Substitutions in an antibody Fv directed at a UBC core domain-containing protein

The surface covered by the binder comprises an N-terminal strand, its flanking loops and a neighbouring helix of a UBC core domain-containing protein from Dikarya. All structures and binding effects described here are computed predictions, not experimental observations.

Target sequence: MALSLVLGTLRIECGDNYPDVPPVISFVSKVNLSFVGPNGKVDPMKLPVLANWIPASTLETILVHMRREMAGAHNRKLPQPPEGSVY

Starting Fv: VH: QVQLVQSGAEVRKPGASVKVSCKASGDSFSSLAFSWVRQAPGQGLEWMGGILPILEMTNYAQAFQGRVTITANESTSTAYMELSSLRSEDTAIYYCARRRSLLSGLKYWGAGTLVTVSS VL: DIQMTQSPSTLSASIGDRVTITCRASEGINNMLAWYQQKPGKAPKLLIYKASTLDSGAPSRFSGSGSGTDFTLTISSLQPDDFATYYCQQLVVFPSTFGGGTKLEIK

This is the structural model for those sequences.
């Protein structure tokens, strides 16, 4: 049975093949980030921990990598949607 | 070995505010979700709100109607809960608690902070 | 919000009994359910997470089962140390609501 989590504005879906395949990650609140698509899903090809997924990786490792990407100059420059907007 | 150390007991009058702290030691502070849970005398556990410090994400139970503010300071490994517009019904023990991992339950608990609201 | 309903609210049992406590969610929570034990004057102690995974600090006589909306905590042979109040909690969505508790009294 697949597992899913909603943590504030972040949704984490661990499918039946997790941890052999990475989880699907999406934002509930609208964000403008280089690794997040127009529907709020994190593009696994744009977040290295997901693109190079290994089964020993943890969900916490994903969060660490996301913060690192969010702190990058490219993402810090992006205008963000109004607070409270959702997909 | 994770320890959560909470600030001491507080007495307040109705209408005031209280801020309780929870200092974490041991594991990484930022990547793990913290919860604030209260328990009124003789009553059950009530989840108040939580924070994921690494992404600065918070969520609050509707029962507190905008009266609660949860924050964190990564440099001091400390989470805070502020409850405003206090009522006598807010007399309770306030716990901070933390998951061991994002898929686990609340493994680590503080000893609790008694907040007494009396006129 | 997801409501968590525990039953019974109070349970009396004898040492050696098999004890069962139930928890029902108002909507599906997959297996994201935890069980806690709380003794008077103490913080809750995690027993079970992900519905059936025994926490390393919990005695092996405790077990959990269920998925979706209906969950069970079982104590296979009740011991004196098991006198306490037990809570379930869903951890699938915020607010991460608790059940109302089950007070277990030893006869």
């Amino acid at each position: 049975m697949a597992l899913s989590l909603v943590l504030g504005t972040l949704r984490i879906e661990c499918g039946d093949n997790y941890p052999d395949v990475p989880p699907v990650i999406s934002f509930v609140s609208k964000v403008n980030l280089s690794f997040v698509g127009p529907n709020g899903k994190v593009d696994p090809m744009k977040l290295p921990v997901l693109a190079n997924w290994i089964p020993a990786s943890t969900l916490e490792t994903i969060l660490v990598h996301m913060r690192r990407e969010m702190a990058g100059a490219h993402n810090r420059k992006l205008p963000q949607p109004p607070e409270g907007s959702v997909y | 070995q994770v320890q959560l150390v909470q600030s001491g007991a507080e007495v307040r009058k109705p209408g005031a505010s209280v801020k309780v702290s929870c200092k974490a030691s041991g594991d990484s502070f930022s990547s793990l979700a913290f919860s604030w849970v209260r328990q009124a005398p003789g009553q059950g556990l009530e989840w108040m709100g939580g924070i994921l410090p690494i992404l600065e994400m918070t969520n609050y139970a509707q029962a507190f109607q905008g009266r609660v503010t949860i924050t964190a300071n990564e440099s001091t490994s400390t989470a805070y809960m502020e409850l405003s517009s206090l009522r006598s019904e807010d007399t309770a023990i306030y716990y901070c608690a933390r998951r061991r991992s994002l898929l686990s339950g609340l493994k680590y608990w503080g000893a609790g902070t008694l907040v007494t609201v009396s006129s | 919000d997801i409501q968590m309903t525990q039953s019974p609210s109070t349970l009396s049992a004898s040492i050696g009994d098999r004890v069962t406590i139930t928890c029902r969610a108002s909507e599906g929570i997959n297996n994201m359910l935890a069980w806690y034990q709380q003794k008077p004057g103490k913080a809750p102690k995690l027993l079970i997470y992900k519905a059936s995974t025994l926490d390393s600090g919990a005695p092996s006589r405790f077990s959990g089962s269920g998925s979706g909306t209906d969950f069970t905590l079982t104590i296979s042979s009740l011991q004196p140390d098991d006198f306490a109040t037990y809570y379930c909690q869903q951890l699938v969505v915020f607010p991460s609501t608790f059940g109302g508790g089950t007070k277990l009294e030893i006869k």

Numbering runs sequentially along each chain. Binder residues carry the prefix VH or VL; all others belong to the target. The starting Fv, the initial running best, has no reliably modelled binding position.

Design 1. Under VH p.Leu32Asn/VL p.Val92Thr, predicted affinity moves sharply upward, and this design becomes the running best. A defined complex emerges in which VL Thr92 hydrogen-bonds to the backbone of target Ser4 and pairs, backbone to backbone, with Val6. VH Asn32 only grazes target Glu60. Threonine keeps valine's branched shape while adding a hydroxyl, which plausibly suits an exposed strand edge, although neither substitution is tested alone.

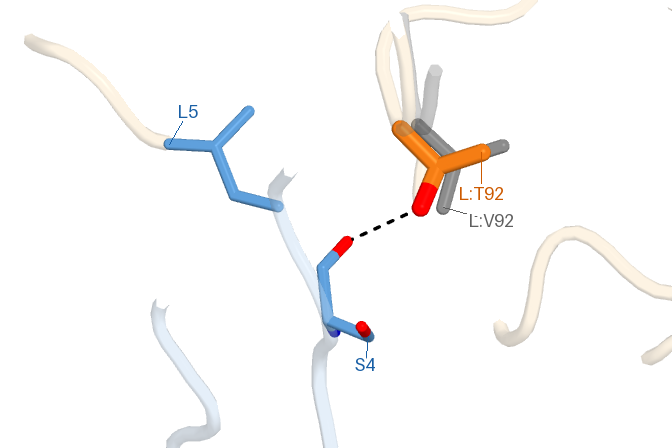
VL p.Val92Thr beside target Ser4 and Leu5, with the old side chain gray, the new one orange and target residues blue. The close-ups each come from a single predicted structure, whose polar contacts are dashed; the text counts only contacts that most of the models share.

Design 2. If VH p.Leu52Phe/p.Leu55Ile is made, binding is expected to be much poorer. In the running best, VH Leu52 rests against target Leu7 and Leu63, and VH Leu55 against Arg67 and Met70. The variant cannot be placed reliably. Both replacements remain hydrophobic, suggesting that size or branching matters at one or both sites.

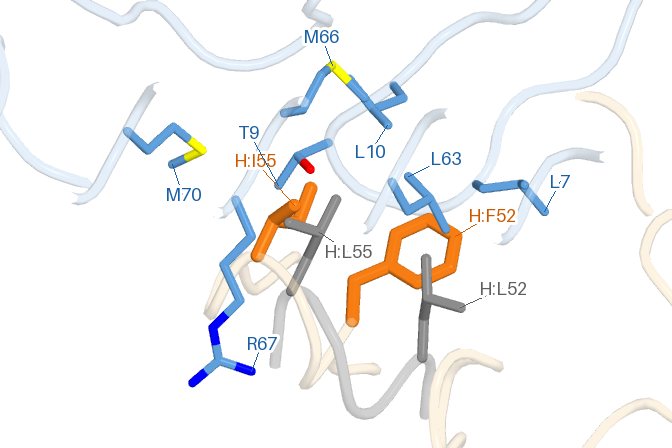
VH p.Leu52Phe/p.Leu55Ile with target Leu7, Leu63, Arg67 and Met70.

Design 3. Consider VH p.Arg99Ala/VL p.Asn30Ser. Relative to the running best, predicted affinity is greatly lowered. VH Arg99 originally brushes target Leu5 and Leu7, and VL Asn30 skims Ala2, Leu3 and Ser4. Shortening both leaves no dependable complex, a loss these faint contacts do not readily explain.

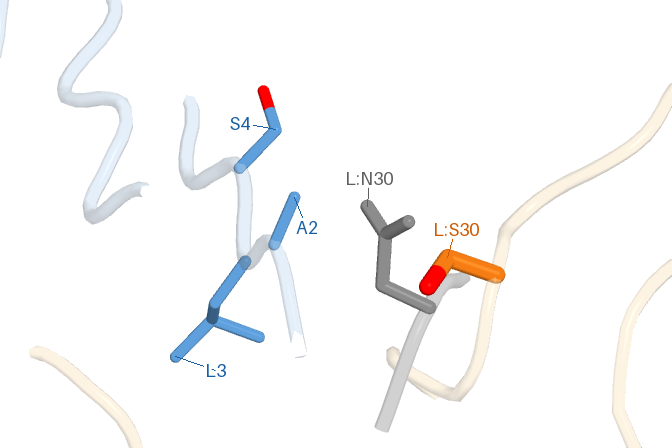
VL p.Asn30Ser near target Ala2, Leu3 and Ser4.

Design 4. Under VH p.Ser30Asn/p.Arg99Tyr, computed affinity moves steeply downward. VH Ser30 has only glancing contact with target Arg67, as VH Arg99 does with the strand, yet the variant's placement becomes uncertain. Exchanging a flexible cation for an aromatic ring might disturb CDR-H3, but the two effects cannot be separated.

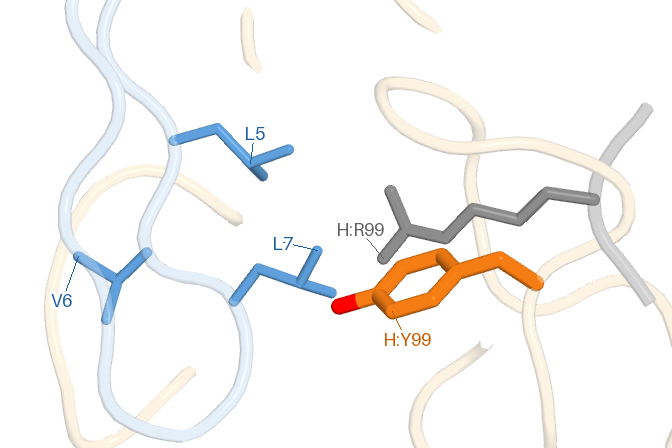
VH p.Arg99Tyr with target Leu5, Val6 and Leu7.

Design 5. If VH p.Ser101Glu/p.Leu103Phe is made, binding is predicted to be poorer. VH Ser101 lightly touches target Glu60, whereas VH Glu101 finds no lasting partner. VH Phe103 retains the leucine's contact with target Leu3 but trades Leu59 for Leu5 and Cys14. VH Leu102 gains target Leu5 while losing its packing and backbone hydrogen bond with Glu60; VH Leu55 reaches Met66 and takes over Leu10 from VH Met57. Repulsion between glutamates, or the larger ring, may draw CDR-H3 off the helix.

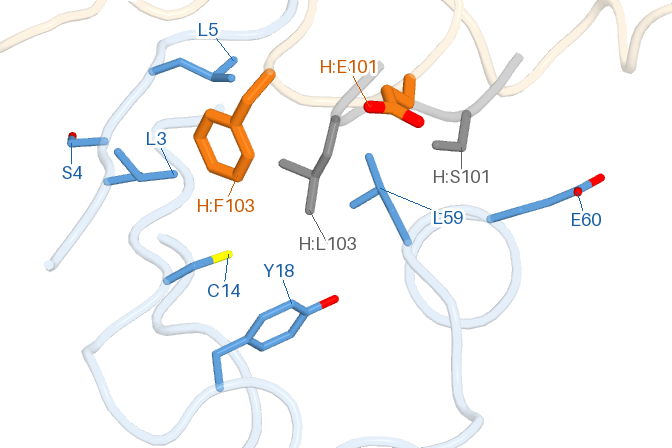
VH p.Ser101Glu/p.Leu103Phe with target Leu3, Leu5, Cys14, Leu59 and Glu60.

Design 6. Consider VH p.Ser30Tyr/p.Asn32Asp. Modelled affinity is markedly lowered against the running best, and no clear binding mode remains. The original CDR-H1 residues lie just within reach of target Arg67 and Glu60, respectively. Aspartate would bring a like charge near Glu60, and tyrosine may crowd the interface rim.

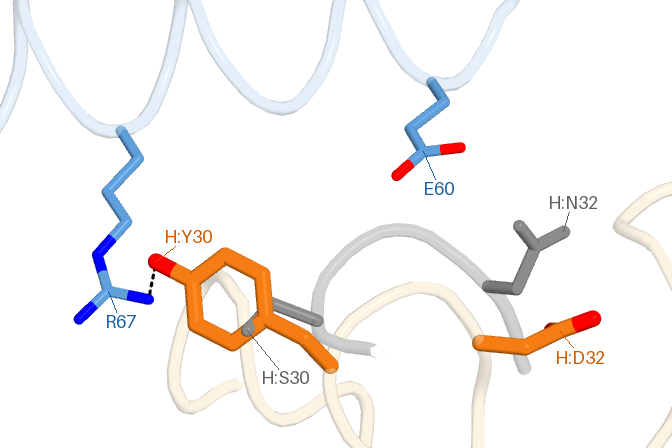
VH p.Ser30Tyr/p.Asn32Asp near target Glu60 and Arg67.

Design 7. Under VH p.Asn32Gly/p.Leu103Phe, predicted affinity falls a long way. Beforehand, VH Leu103 lies against target Leu3 and Leu59, with VH Asn32 grazing Glu60; afterwards, the complex is poorly defined. Glycine may loosen CDR-H1, and phenylalanine may fit less well between strand and helix, consistent with design 5.

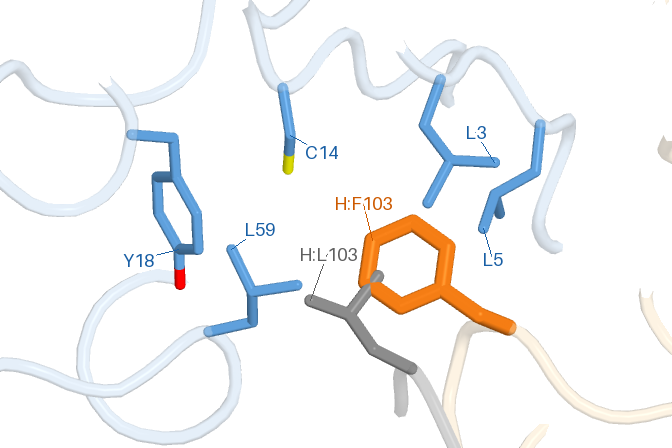
VH p.Leu103Phe among target Leu3, Leu5, Cys14, Tyr18 and Leu59.

Design 8. If VH p.Arg99Tyr/p.Leu103Phe is made, binding is expected to be far poorer. Where arginine only brushes the strand, VH Tyr99 hydrogen-bonds to the target Val6 backbone and meets Leu7. VH Phe103 again exchanges target Leu59 for Leu5 and Cys14. The Fv shifts, redistributing contacts around target Leu7 and Leu10, and VH Leu102 loses its backbone hydrogen bond to Glu60. The new contacts apparently cannot compensate for the disturbed arrangement.

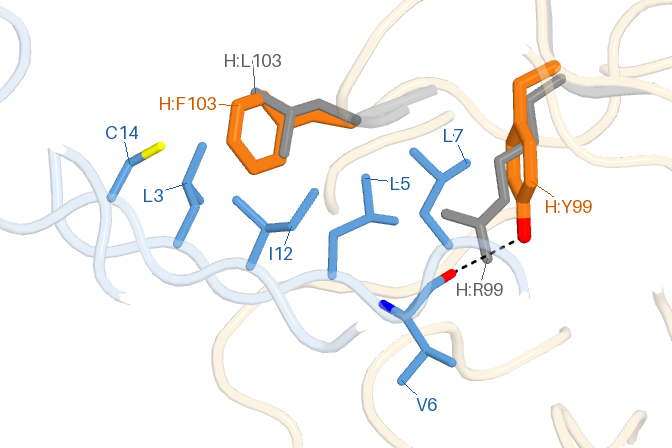
VH p.Arg99Tyr/p.Leu103Phe with target Leu3, Leu5, Val6, Leu7 and Cys14, the old binder superposed on the new pose.

Design 9. Consider VH p.Met57Val/VL p.Met32Phe. Relative to the running best, computed affinity is greatly lowered. VH Met57 covers target Thr9 and Leu10, and VL Met32 covers Leu3, but the variant has no trustworthy placement. Flexible methionines may follow these surfaces better than a short valine or rigid ring.

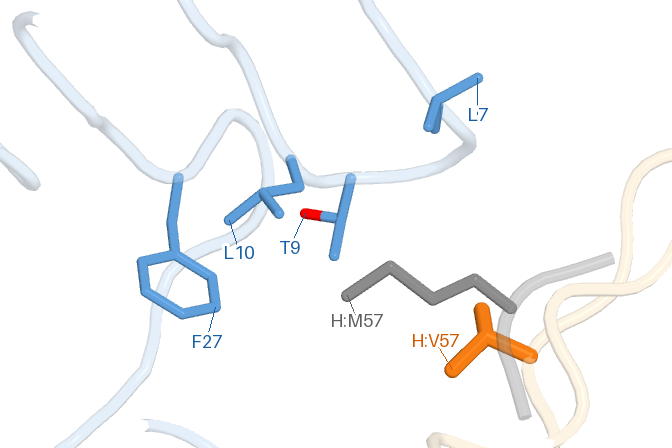
VH p.Met57Val with target Thr9 and Leu10, the variant superposed on the earlier pose.

Design 10. Under VH p.Met57Trp/p.Leu102His, predicted affinity moves sharply downward, and the binding mode is unresolved. VH Leu102 normally nestles among target Leu59, Glu60 and Leu63, with a backbone hydrogen bond to Glu60. Polar histidine may suit this largely aliphatic patch poorly, while tryptophan may be too bulky where VH Met57 meets Thr9 and Leu10.

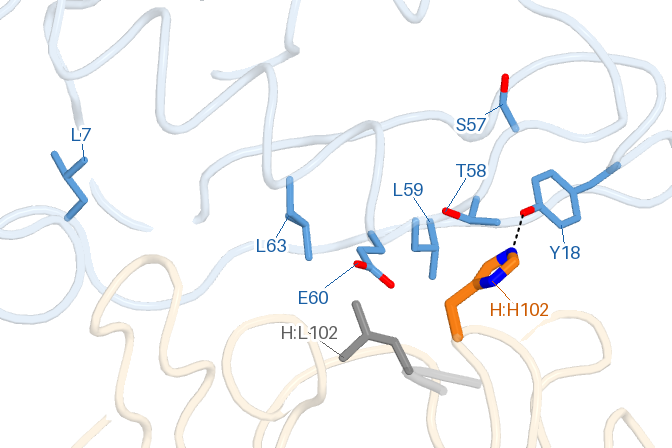
VH p.Leu102His beside target Leu59, Glu60 and Leu63.

Design 11. If VH p.Ser30Ala/VL p.Thr92Arg is made, binding is predicted to be much poorer. No reliable complex is obtained. VH Ser30 scarcely reaches target Arg67, whereas VL Thr92 hydrogen-bonds with Ser4 and Val6. A long, charged arginine could disrupt that close approach to the strand, though alanine may also contribute.

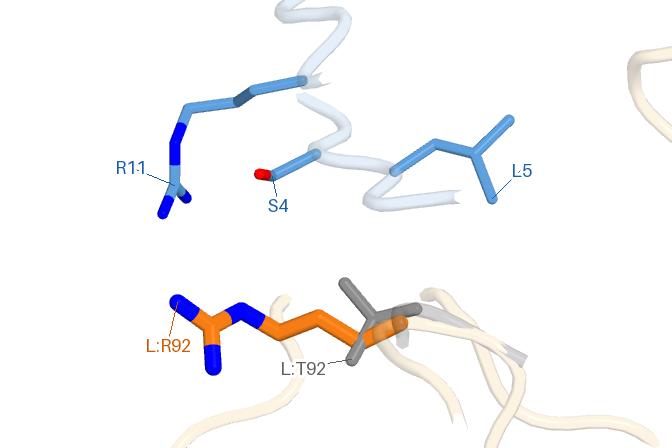
VL p.Thr92Arg with target Ser4, Leu5 and Arg11, the variant overlaid on the earlier pose.

Design 12. Consider VH p.Ser101Gly/VL p.Val93Gly. Modelled affinity is lowered far below that of the running best. VL Val93 sits against target Val6 and VH Ser101 skims Glu60, but the variant cannot be positioned with confidence. Glycines remove side-chain contacts and may make both CDR3 loops too mobile.

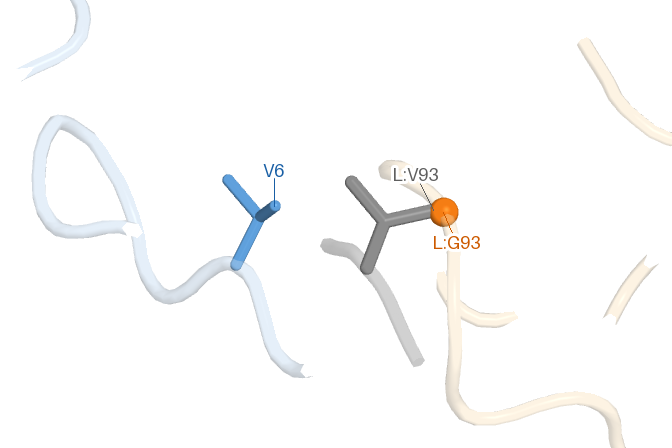
VL p.Val93Gly with target Val6, the variant overlaid on the earlier pose.

Design 13. Under VH p.Ser30Gln/p.Asn32Tyr, computed affinity drops steeply. Light contacts with target Arg67 and Glu60 give way to an uncertain complex. Bulk alone seems an insufficient explanation: designs with leucine, aspartate, glycine or tyrosine at VH position 32 all lack a defined placement, although each also differs elsewhere.

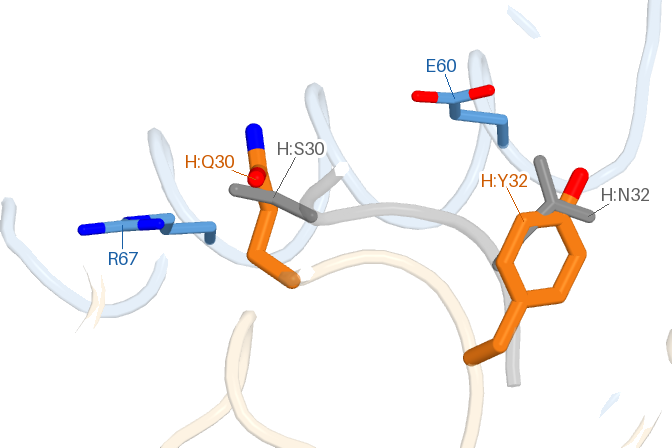
VH p.Ser30Gln/p.Asn32Tyr near target Glu60 and Arg67.

Design 14. If VH p.Ala33Ile/VL p.Leu91Tyr is made, binding is expected to be better, and both substitutions enter the running best. VH Ile33 reaches target Leu7, where alanine makes no consistent contact. VL Tyr91 loses the leucine's faint touch on target Leu5. VL Phe94 gains packing against Val6, while VH Leu52 releases Leu7, VH Leu103 releases Leu3, and VL Thr92 loses its Ser4 hydrogen bond. Better burial of target Leu7 is a plausible cause, but an indirect contribution from tyrosine remains possible.

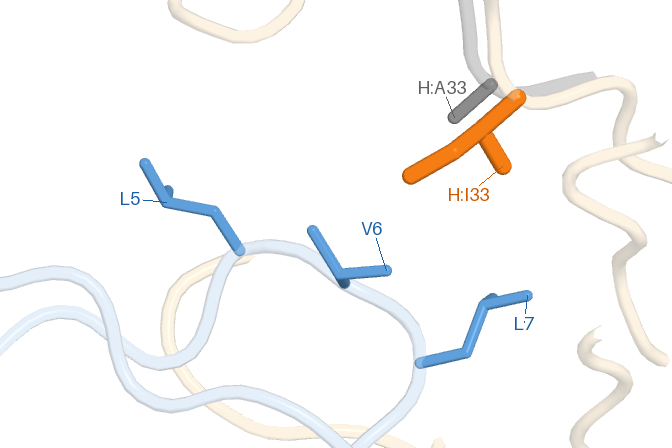
VH p.Ala33Ile with target Leu5, Val6 and Leu7.

Design 15. Consider VH p.Asn59Asp/VL p.Val93Ile. Relative to the new running best, predicted affinity is lowered. VH Asn59 merely brushes target Gly8, whereas VH Asp59 contacts Leu7 and Gly8 and hydrogen-bonds to the Gly8 backbone. VH Met57 gains target Phe27, and neither residue at VL position 93 engages steadily. The added contacts do not explain the decline; partly burying a charge may be costly.

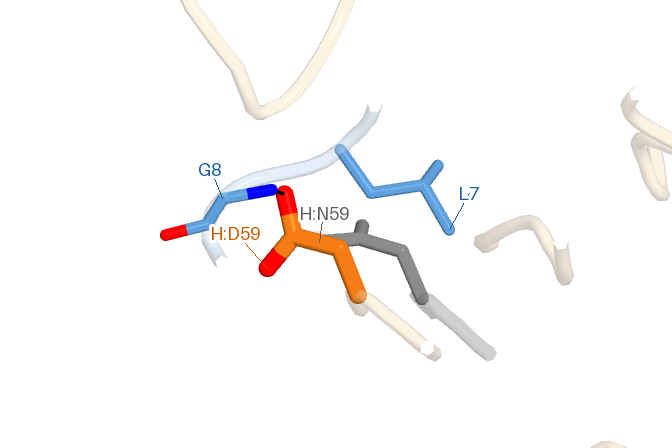
VH p.Asn59Asp beside target Leu7 and Gly8.

Design 16. Under VH p.Ile51Phe/p.Ile54Tyr, modelled affinity moves far downward. VH Tyr54 preserves the isoleucine's contacts with target Leu63, Val64 and Arg67, adding a backbone hydrogen bond to Arg67. VH position 51 has no stable target contact in either form. VL Thr92 regains its Ser4 bond, and VL Val93 replaces VL Phe94 against Val6. These contacts leave the loss unexplained, though the aromatic rings might strain CDR-H2.

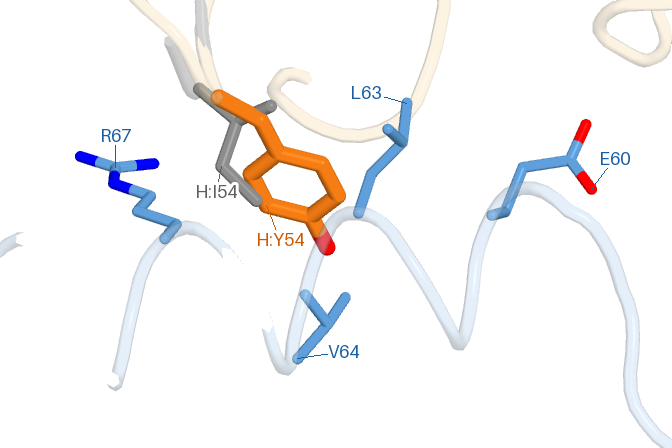
VH p.Ile54Tyr with target Glu60, Leu63, Val64 and Arg67.

Design 17. If VH p.Ser31Leu/p.Asn59Gly is made, binding is predicted to be comparable, and the running best is unchanged. VH Leu31 keeps the serine's contact with target Glu60 and adds Val64, while VH Gly59 gives up the slight contact with Gly8. VL Thr92 recovers its Ser4 bond, and VL Phe94 exchanges packing against Val6 for backbone pairing. Small gains and losses may cancel.

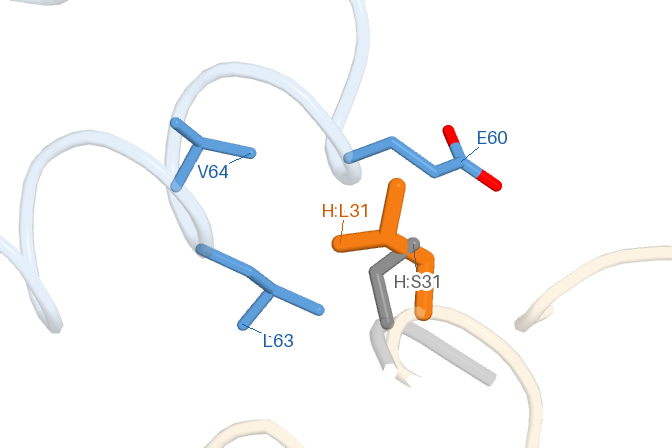
VH p.Ser31Leu near target Glu60, Leu63 and Val64.

Design 18. Consider VH p.Leu106Asp/VL p.Ser96Asp. Relative to the running best, predicted affinity is raised, and both substitutions are kept. Neither CDR3 position contacts the target consistently, before or after. Elsewhere, VH Leu103 regains target Leu3, VL Thr92 regains its Ser4 bond, and packing against Val6 passes from VL Phe94 to VL Val93. The same shifts accompany the loss in design 16, so they cannot alone explain this gain, which may arise indirectly through loop conformation or charge.

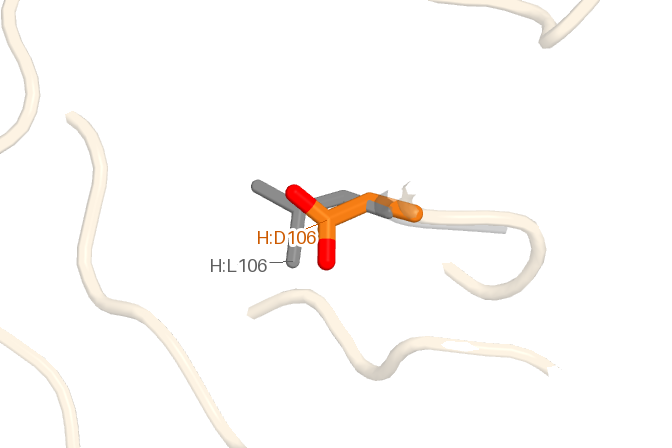
VH p.Leu106Asp, with no target residue near enough to be drawn.

Design 18 is the best overall, combining VH p.Leu32Asn/p.Ala33Ile/p.Leu106Asp with VL p.Leu91Tyr/p.Val92Thr/p.Ser96Asp. Its predicted binding is far better than that of the starting Fv, and its interface is modelled with moderate confidence.

Final Fv: VH: QVQLVQSGAEVRKPGASVKVSCKASGDSFSSNIFSWVRQAPGQGLEWMGGILPILEMTNYAQAFQGRVTITANESTSTAYMELSSLRSEDTAIYYCARRRSLLSGDKYWGAGTLVTVSS VL: DIQMTQSPSTLSASIGDRVTITCRASEGINNMLAWYQQKPGKAPKLLIYKASTLDSGAPSRFSGSGSGTDFTLTISSLQPDDFATYYCQQYTVFPDTFGGGTKLEIK

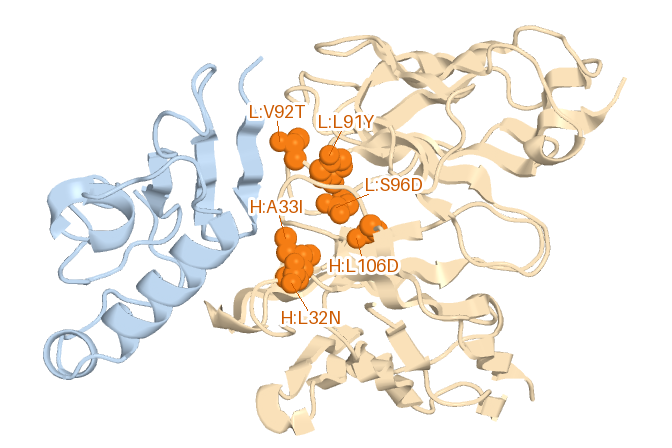
The final complex, with the target pale blue, the binder pale orange and side chains differing from the start as orange spheres.

The predictions favor a binder that engages strand and helix together. Along the strand, they favor a compact polar residue at VL Thr92, which bonds to the target Ser4 backbone and, like VL Phe94, pairs with the Val6 backbone. Hydrophobic side chains surround these bonds: VL Met32 and VH Leu103 cover target Leu3 and Leu5, VL Val93 covers Val6, and VH Ile33 and VL Phe94 cover Leu7. Flexible VH Met57 lies over target Thr9 and Leu10.

On the helix, the favored side chains are aliphatic, with VH Leu52, VH Ile54, VH Leu102 and VH Leu103 together covering target Leu59, Leu63 and Val64. The VH Leu102 backbone bond to target Glu60 and a salt bridge from framework VH Glu74 to Arg67 add polar support. VH Asn32, VL Tyr91, VH Asp106 and VL Asp96 belong to favored pairs despite little or no direct contact.

The predictions disfavor designs that put aromatic rings in place of aliphatic residues in CDR-H2 or CDR-H3, arginine at VL position 92 or glycines in both CDR3 loops, as well as those replacing VH Ser30, VH Asn32 or VH Arg99. Because every substitution is assessed with a partner, these preferences remain inferences, and additional contacts alone do not ensure better predicted binding.